Designing a nanobody against a Rhodococcus DUF4440 protein

The target is a DUF4440 domain-containing protein from the Rhodococcus erythropolis group. Its site is a largely hydrophobic surface where a helix meets several strands and their loops. All structures and outcomes here are model predictions, so experiments might show different effects on binding.

Target sequence: MTHARTPADLHRLFGGALERRDLEALISLFDDEAVLDMGGELVSGQDNLRDALSAYLALDLTMEISTRSVHESGGIALLAAEWKSAPRTNPSLISEGVSVEVARRQPDGRWLFLVDVPSFGAN

The starting binder is a nanobody (VHH): QVQLVESGGGLVQAGGSLRLSCAASGYTKSLLEMGWYRQAPGKERELVAGIFLIFGMKYYADSVKGRFTISRDNAKNTVYLQMNSLKPEDTAVYYCAASKSFSSEEDYWGQGTQVTVSS

Backbone model:
Amino acid sequence: MTHARTPADLHRLFGGALERRDLEALISLFDDEAVLDMGGELVSGQDNLRDALSAYLALDLTMEISTRSVHESGGIALLAAEWKSAPRTNPSLISEGVSVEVARRQPDGRWLFLVDVPSFGAN
Amino acid sequence: QVQLVESGGGLVQAGGSLRLSCAASGYTKSLLEMGWYRQAPGKERELVAGIFLIFGMKYYADSVKGRFTISRDNAKNTVYLQMNSLKPEDTAVYYCAASKSFSSEEDYWGQGTQVTVSS
């Protein structure tokens, strides 16, 4: 299994796992204590996160992700990415936005998402 | 099984603002998206803006991008359309719509609310 060696690897690995529709790979990128913002509602706990990511995969969306910035201090990183997404069944419904994430380095040196806000500023 | 009720339409001067609301009730847990369409006299209904209810992803027609903002209140199953810098060509009946899929057809429609922008 490929692991994130730098914070920015997380965006690349996330995009790849989405393209493969690989739920286990997606969940593996998240810290045990991770919190995901689902349009203003916070999801925490591995079972809840798995349900949310599974529901996301069921939407069958395309995803283009490009890292905008990474700011790292110690074992914490703040990430931002620009993304564009559309349902495969209706590619004219193009969404785009900016995600912001906090990532945390693990004792084994891997980076994992700790806080994920996929649509930052979207309210 | 889902009811959509719009409010907030009215008459406004060009350059002004209006905020539309759409409240959803019934079996709303199955909805994947909600949005706004509009239809001016003699024209076909067109998409204005929409929001994917999972993850809050938003999409806009080019004609309104930068002027209109869609948002939602998760606690109330309510979607808003903030319309700024209104132009006479924005005059239309605005419909709230919602769907359980991303097909080209919406599953549920509201009754519509009139927005009139005078020059």

Residues are numbered sequentially along each chain, not by an antibody scheme. At the start, the binder's CDR2 makes most of the contacts, reaching target Y56 on the helix, M38, L61, W83 and S95 on the strands, and L93 in a loop. Binder L32 in CDR1 and F102 in CDR3 rest on target L59, and framework K65 forms a salt bridge with target E96. Each variant is built on the running best, initially the starting design, and compared with it.

Binder K58, in CDR2, only grazes target I94, S95, E96, A122 and N123. K58->L is predicted to leave binding about as it is, and is not kept. The leucine lies against target A122 and its backbone hydrogen-bonds to target S95, while binder R72 gains a hydrogen bond to the backbone of target G39. A backbone bond needs no particular side chain, and the lysine's charge seems to matter little here.

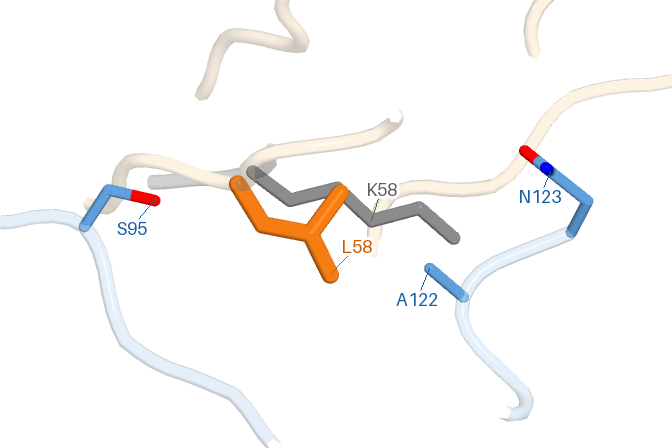
K58->L near target S95, A122 and N123, with the old side chain in gray, the new one in orange and target residues in blue. Only one of the repeated predictions is pictured each time, with dashes for its possible hydrogen bonds; the text counts only contacts that most of the models share.

M57->S changes a CDR2 methionine that sits against target L61, W83 and S95. This binder is predicted to bind far more weakly than the running best, and M57 stays. The serine cannot be placed with confidence, so there are no new contacts to read. A short polar side chain probably cannot cover the leucine and tryptophan surface that methionine reaches.

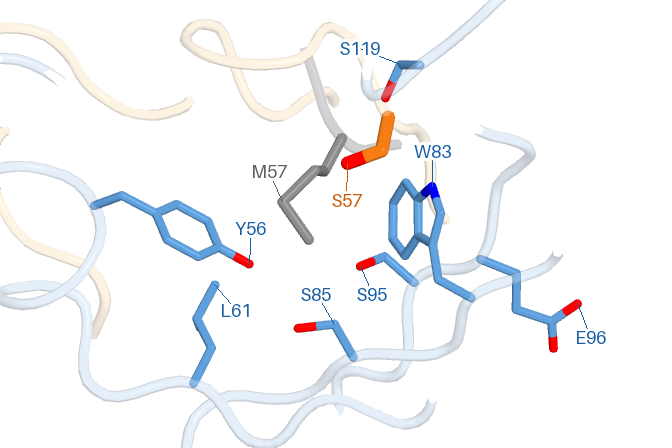
M57->S with target Y56, L61, W83 and S95.

Y59->F removes the hydroxyl from a CDR2 tyrosine resting on target L93. After this substitution, the predicted affinity is about the same, and the running best keeps Y59. The phenylalanine touches target P87 and S95 as well as L93. The ring seems to do the work at this position, with the hydroxyl dispensable.

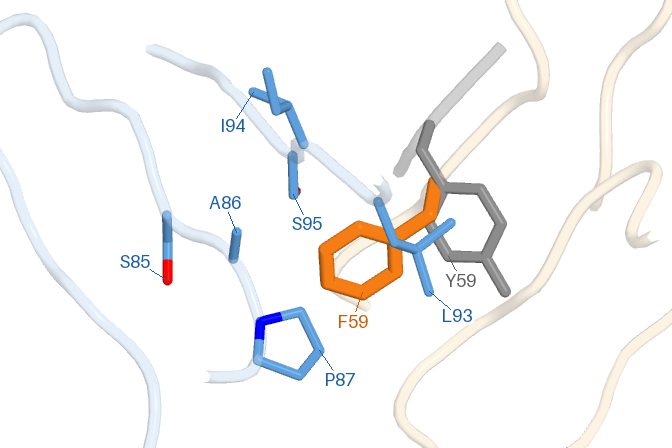
Y59->F with target P87, L93, I94 and S95.

Binder F102, in CDR3, lies against target L59 and P87. With F102->L, modelled binding holds roughly steady, and the substitution is not carried forward. Leucine keeps both contacts and adds a hydrogen bond from its backbone to target T89, while binder F55 loses touch with target P118. A medium-sized aliphatic group can apparently stand in for the ring on this nonpolar patch.

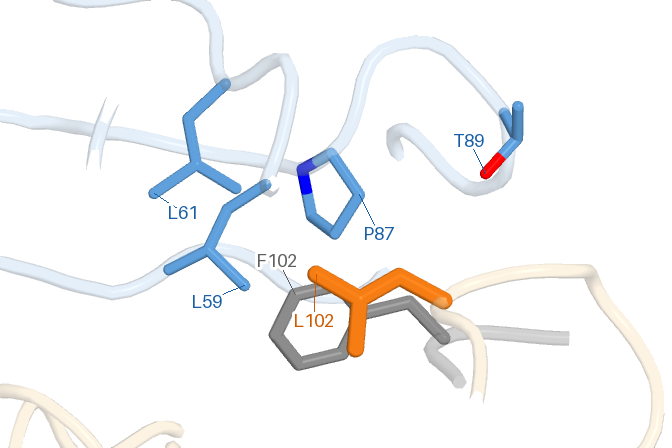
F102->L with target L59, L61, P87 and T89.

G56->Q adds a side chain to a CDR2 glycine that only brushes target G39 and S119. Against the running best, this variant ranks about equally for predicted binding, so G56 remains. The glutamine lies along target G39 and hydrogen-bonds to its backbone. That bond may bring little net gain because both partners could otherwise bond to water.

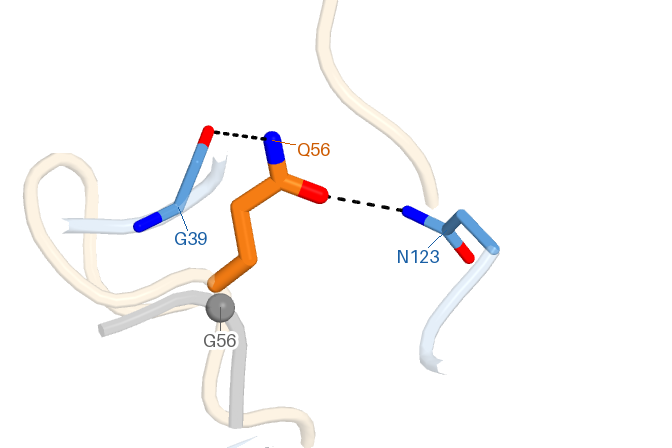
G56->Q with target G39 and N123.

Y59->K puts a positive charge in place of the CDR2 ring that rests on target L93. The substitution is predicted to weaken binding greatly, and is dropped. The model gives no reliable position for the lysine. Since phenylalanine is tolerated, the likely problem is trading a flat nonpolar face for a flexible charged chain beside a target leucine.

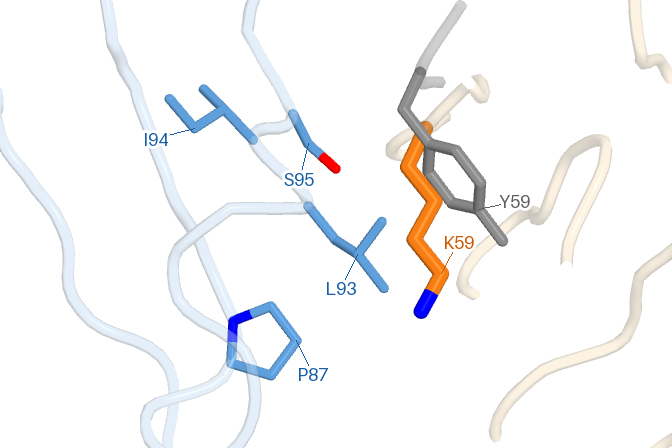
Y59->K with target P87, L93, I94 and S95.

F55->V shrinks a CDR2 residue that contacts target L36, M38, Y56 and P118 and hydrogen-bonds through its backbone to target S119. This binder is predicted to bind more strongly, and becomes the running best. Valine keeps target M38 and Y56, picks up L59 and gives up the rest. Elsewhere, binder L32 leaves target L59, and binder R72 replaces N74 in bonding to the backbone of target G39. The smaller side chain may let CDR2 settle more comfortably against the helix, which would make fit more important than reach.

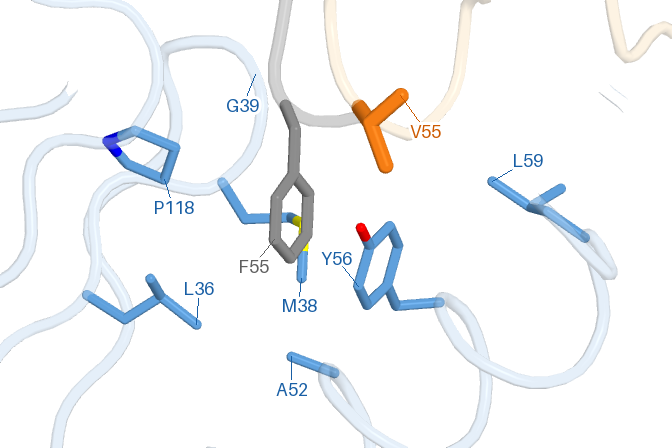
F55->V with target L36, M38, Y56, L59 and P118.

M57->L alters the CDR2 methionine, which in the running best now rests only on target W83. After this substitution, the predicted affinity is higher, and L57 is carried forward with V55. Leucine contacts both target Y56 and W83. Binder V55 also reaches target A55, and the backbone of binder F102 bonds to target T89. In exchange, binder I54 leaves target L59, binder F102 leaves target P87, and the bond from binder R72 to target G39 is lost. Leucine is hydrophobic like methionine but less flexible, and probably fits these aromatic residues better, supplying the nonpolar bulk that serine lacks.

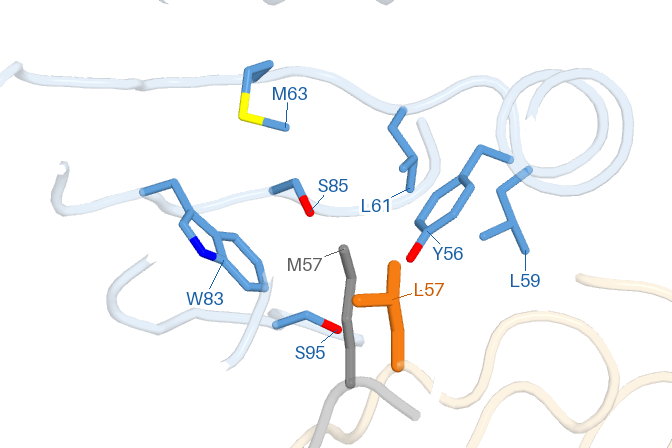
M57->L with target Y56, L61, W83 and S95.

F102->W enlarges the CDR3 ring that sits on target L59 and whose backbone bonds to target T89. With it, predicted binding weakens sharply, and the running best is unchanged. No dependable placement emerges for the tryptophan. Phenylalanine and leucine both fit here, so the fused rings may be too wide for the space between the target's helix and loop.

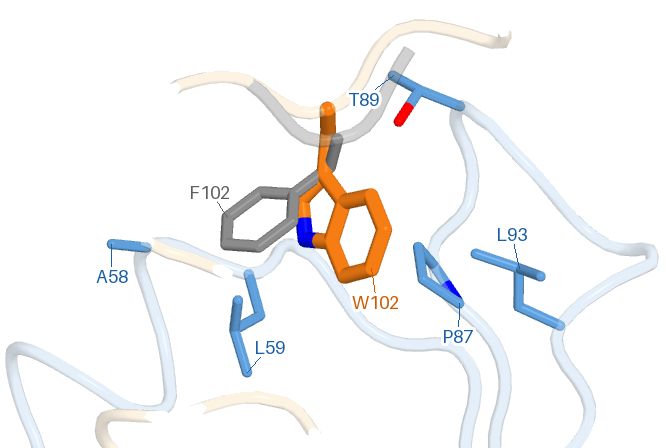
F102->W with target A58, L59, P87 and T89.

G56->V replaces the CDR2 glycine, which now makes only light contact with target G39. This variant ranks far below the running best for predicted binding, and is discarded. The valine's position is uncertain, so contacts offer no explanation. Glutamine is tolerated in the starting design, which argues against a strict need for glycine. Valine branches right next to the backbone and may strain the loop, though the neighboring residues also differ between the two variants.

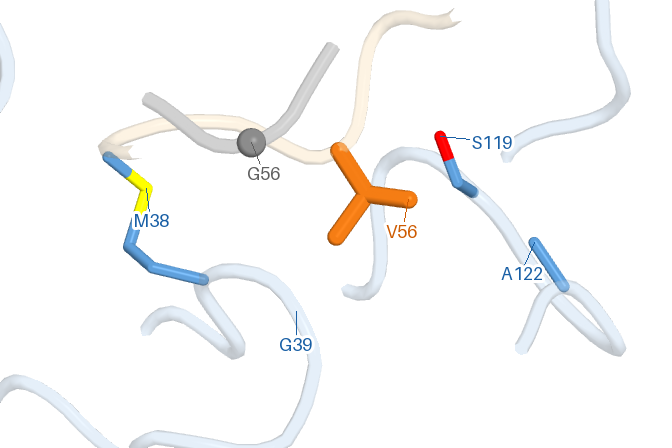
G56->V with target M38, G39, S119 and A122.

F102->Y adds a hydroxyl to the CDR3 ring on target L59, at the position whose backbone bonds to target T89. The substitution is predicted to strengthen binding, and joins V55 and L57 in the running best. Tyrosine keeps both interactions and extends to target A58. No hydrogen bond is seen for the hydroxyl itself. The gain may come from covering more of the helix with a side chain that is longer than phenylalanine but narrower than tryptophan.

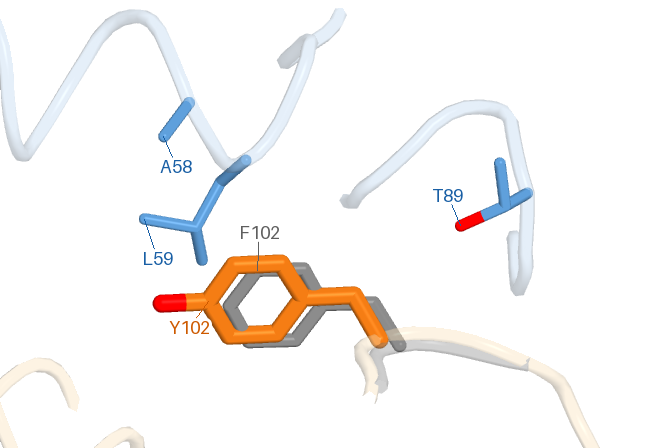
F102->Y with target A58, L59 and T89.

S103->Y puts a large ring on a CDR3 serine that only skims target N90. This binder is predicted to bind much more weakly than the running best, and is set aside. The tyrosine lies against target L59, P87 and L93 and hydrogen-bonds to the backbone of L59. Meanwhile, binder F52 loses target L93, binder Y59 loses target I94, and binder Y102 loses its backbone bond to target T89. The new ring appears to wedge into the interface at the expense of existing contacts.

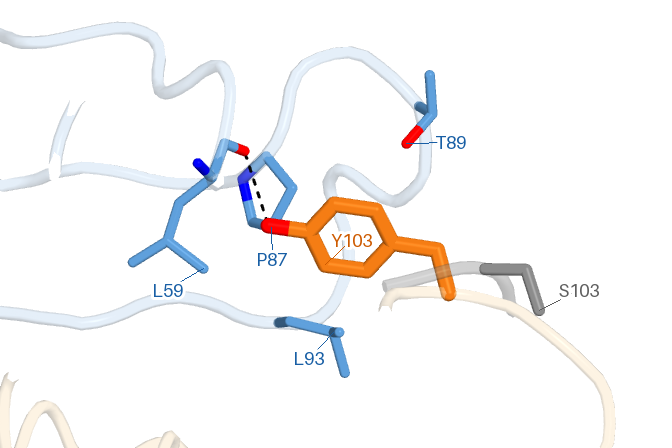
S103->Y with target L59, P87, T89 and L93.

E33->M/S103->Y combines that CDR3 substitution with one in CDR1. Binder E33 has no steady contact with the target, and binder S103 skims target N90. After the pair, the predicted affinity is higher, and both enter the running best. M33 only brushes target L93, while Y103 now rests on target T89. Since S103->Y alone is strongly unfavorable, E33->M makes the difference in this background, although its own contact hardly explains why. Replacing the charged glutamate may let the tyrosine sit differently. E33->M is not tested alone, so it is unclear whether Y103 adds anything.

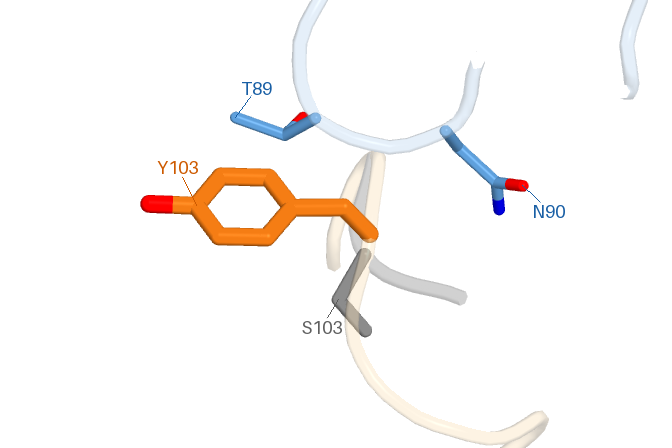
S103->Y, within the E33->M/S103->Y variant, with target T89 and N90.

Y59->L swaps the CDR2 ring, now lying on target L93 and I94, for an aliphatic side chain. With it, modelled binding weakens greatly, and Y59 is retained. The leucine touches target P87, L93 and S95, and the backbones of binder Y60 and target I94 form a hydrogen bond. However, binder F52 loses target P87 and L93, and binder V55 loses target L59. Binder Y103 moves onto target L59 and bonds to its backbone, as it does in the variant with S103->Y alone. Taken with the phenylalanine and lysine results, this suggests that binder position 59 needs an aromatic ring to hold its surroundings in place.

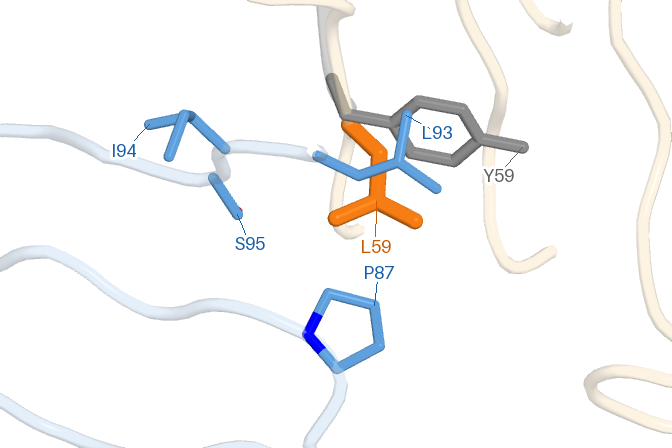
Y59->L with target P87, L93, I94 and S95.

Y102->R replaces the CDR3 tyrosine that covers target A58 and L59. This variant ranks far below the running best for predicted binding, and is not kept. The arginine has no well-defined placement. A long, charged side chain is probably a poor match for the nonpolar patch that suits phenylalanine, leucine and tyrosine.

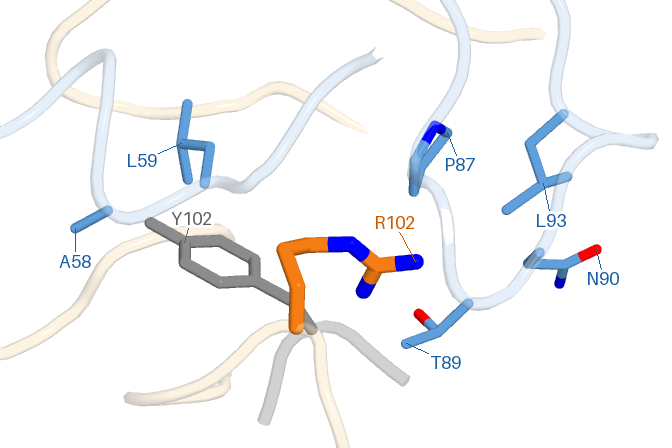
Y102->R with target A58, L59, P87 and T89.

The best design overall carries E33->M/F55->V/M57->L/F102->Y/S103->Y. It is predicted to bind far more strongly than the starting design, and its interface is modelled with confidence.

Final sequence: QVQLVESGGGLVQAGGSLRLSCAASGYTKSLLMMGWYRQAPGKERELVAGIFLIVGLKYYADSVKGRFTISRDNAKNTVYLQMNSLKPEDTAVYYCAASKSYYSEEDYWGQGTQVTVSS

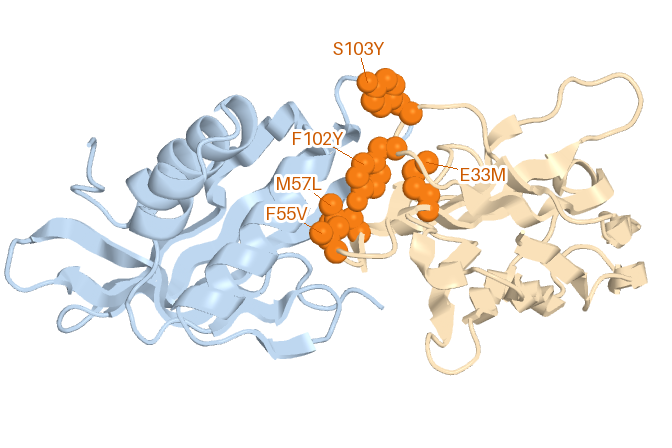
The whole final complex, with the target in pale blue, the binder in pale orange and the side chains that differ from the start as orange spheres.

On this target, the predictions favor closely fitted hydrophobic side chains, with aromatic rings at particular positions. In CDR2, they favor a compact valine at binder position 55 against target M38, A55, Y56 and L59, and a leucine at 57 against target Y56, W83 and S95. Binder position 59 calls for an aromatic ring over target L93 and I94, alongside binder F52 on target L59, P87 and L93. In CDR3, tyrosine is preferred at 102, covering target A58 and L59, while tyrosine at 103 rests on target T89 and is favored only together with methionine at binder 33. The backbone bond from binder K58 to target S95 and the salt bridge from binder K65 to target E96 complete the interface.

The predictions argue against serine at binder position 57, valine at 56, lysine or leucine at 59, and tryptophan or arginine at 102. They also give little reward for extra hydrogen bonds or contacts as such, especially when these displace the packing around target L59, P87 and L93.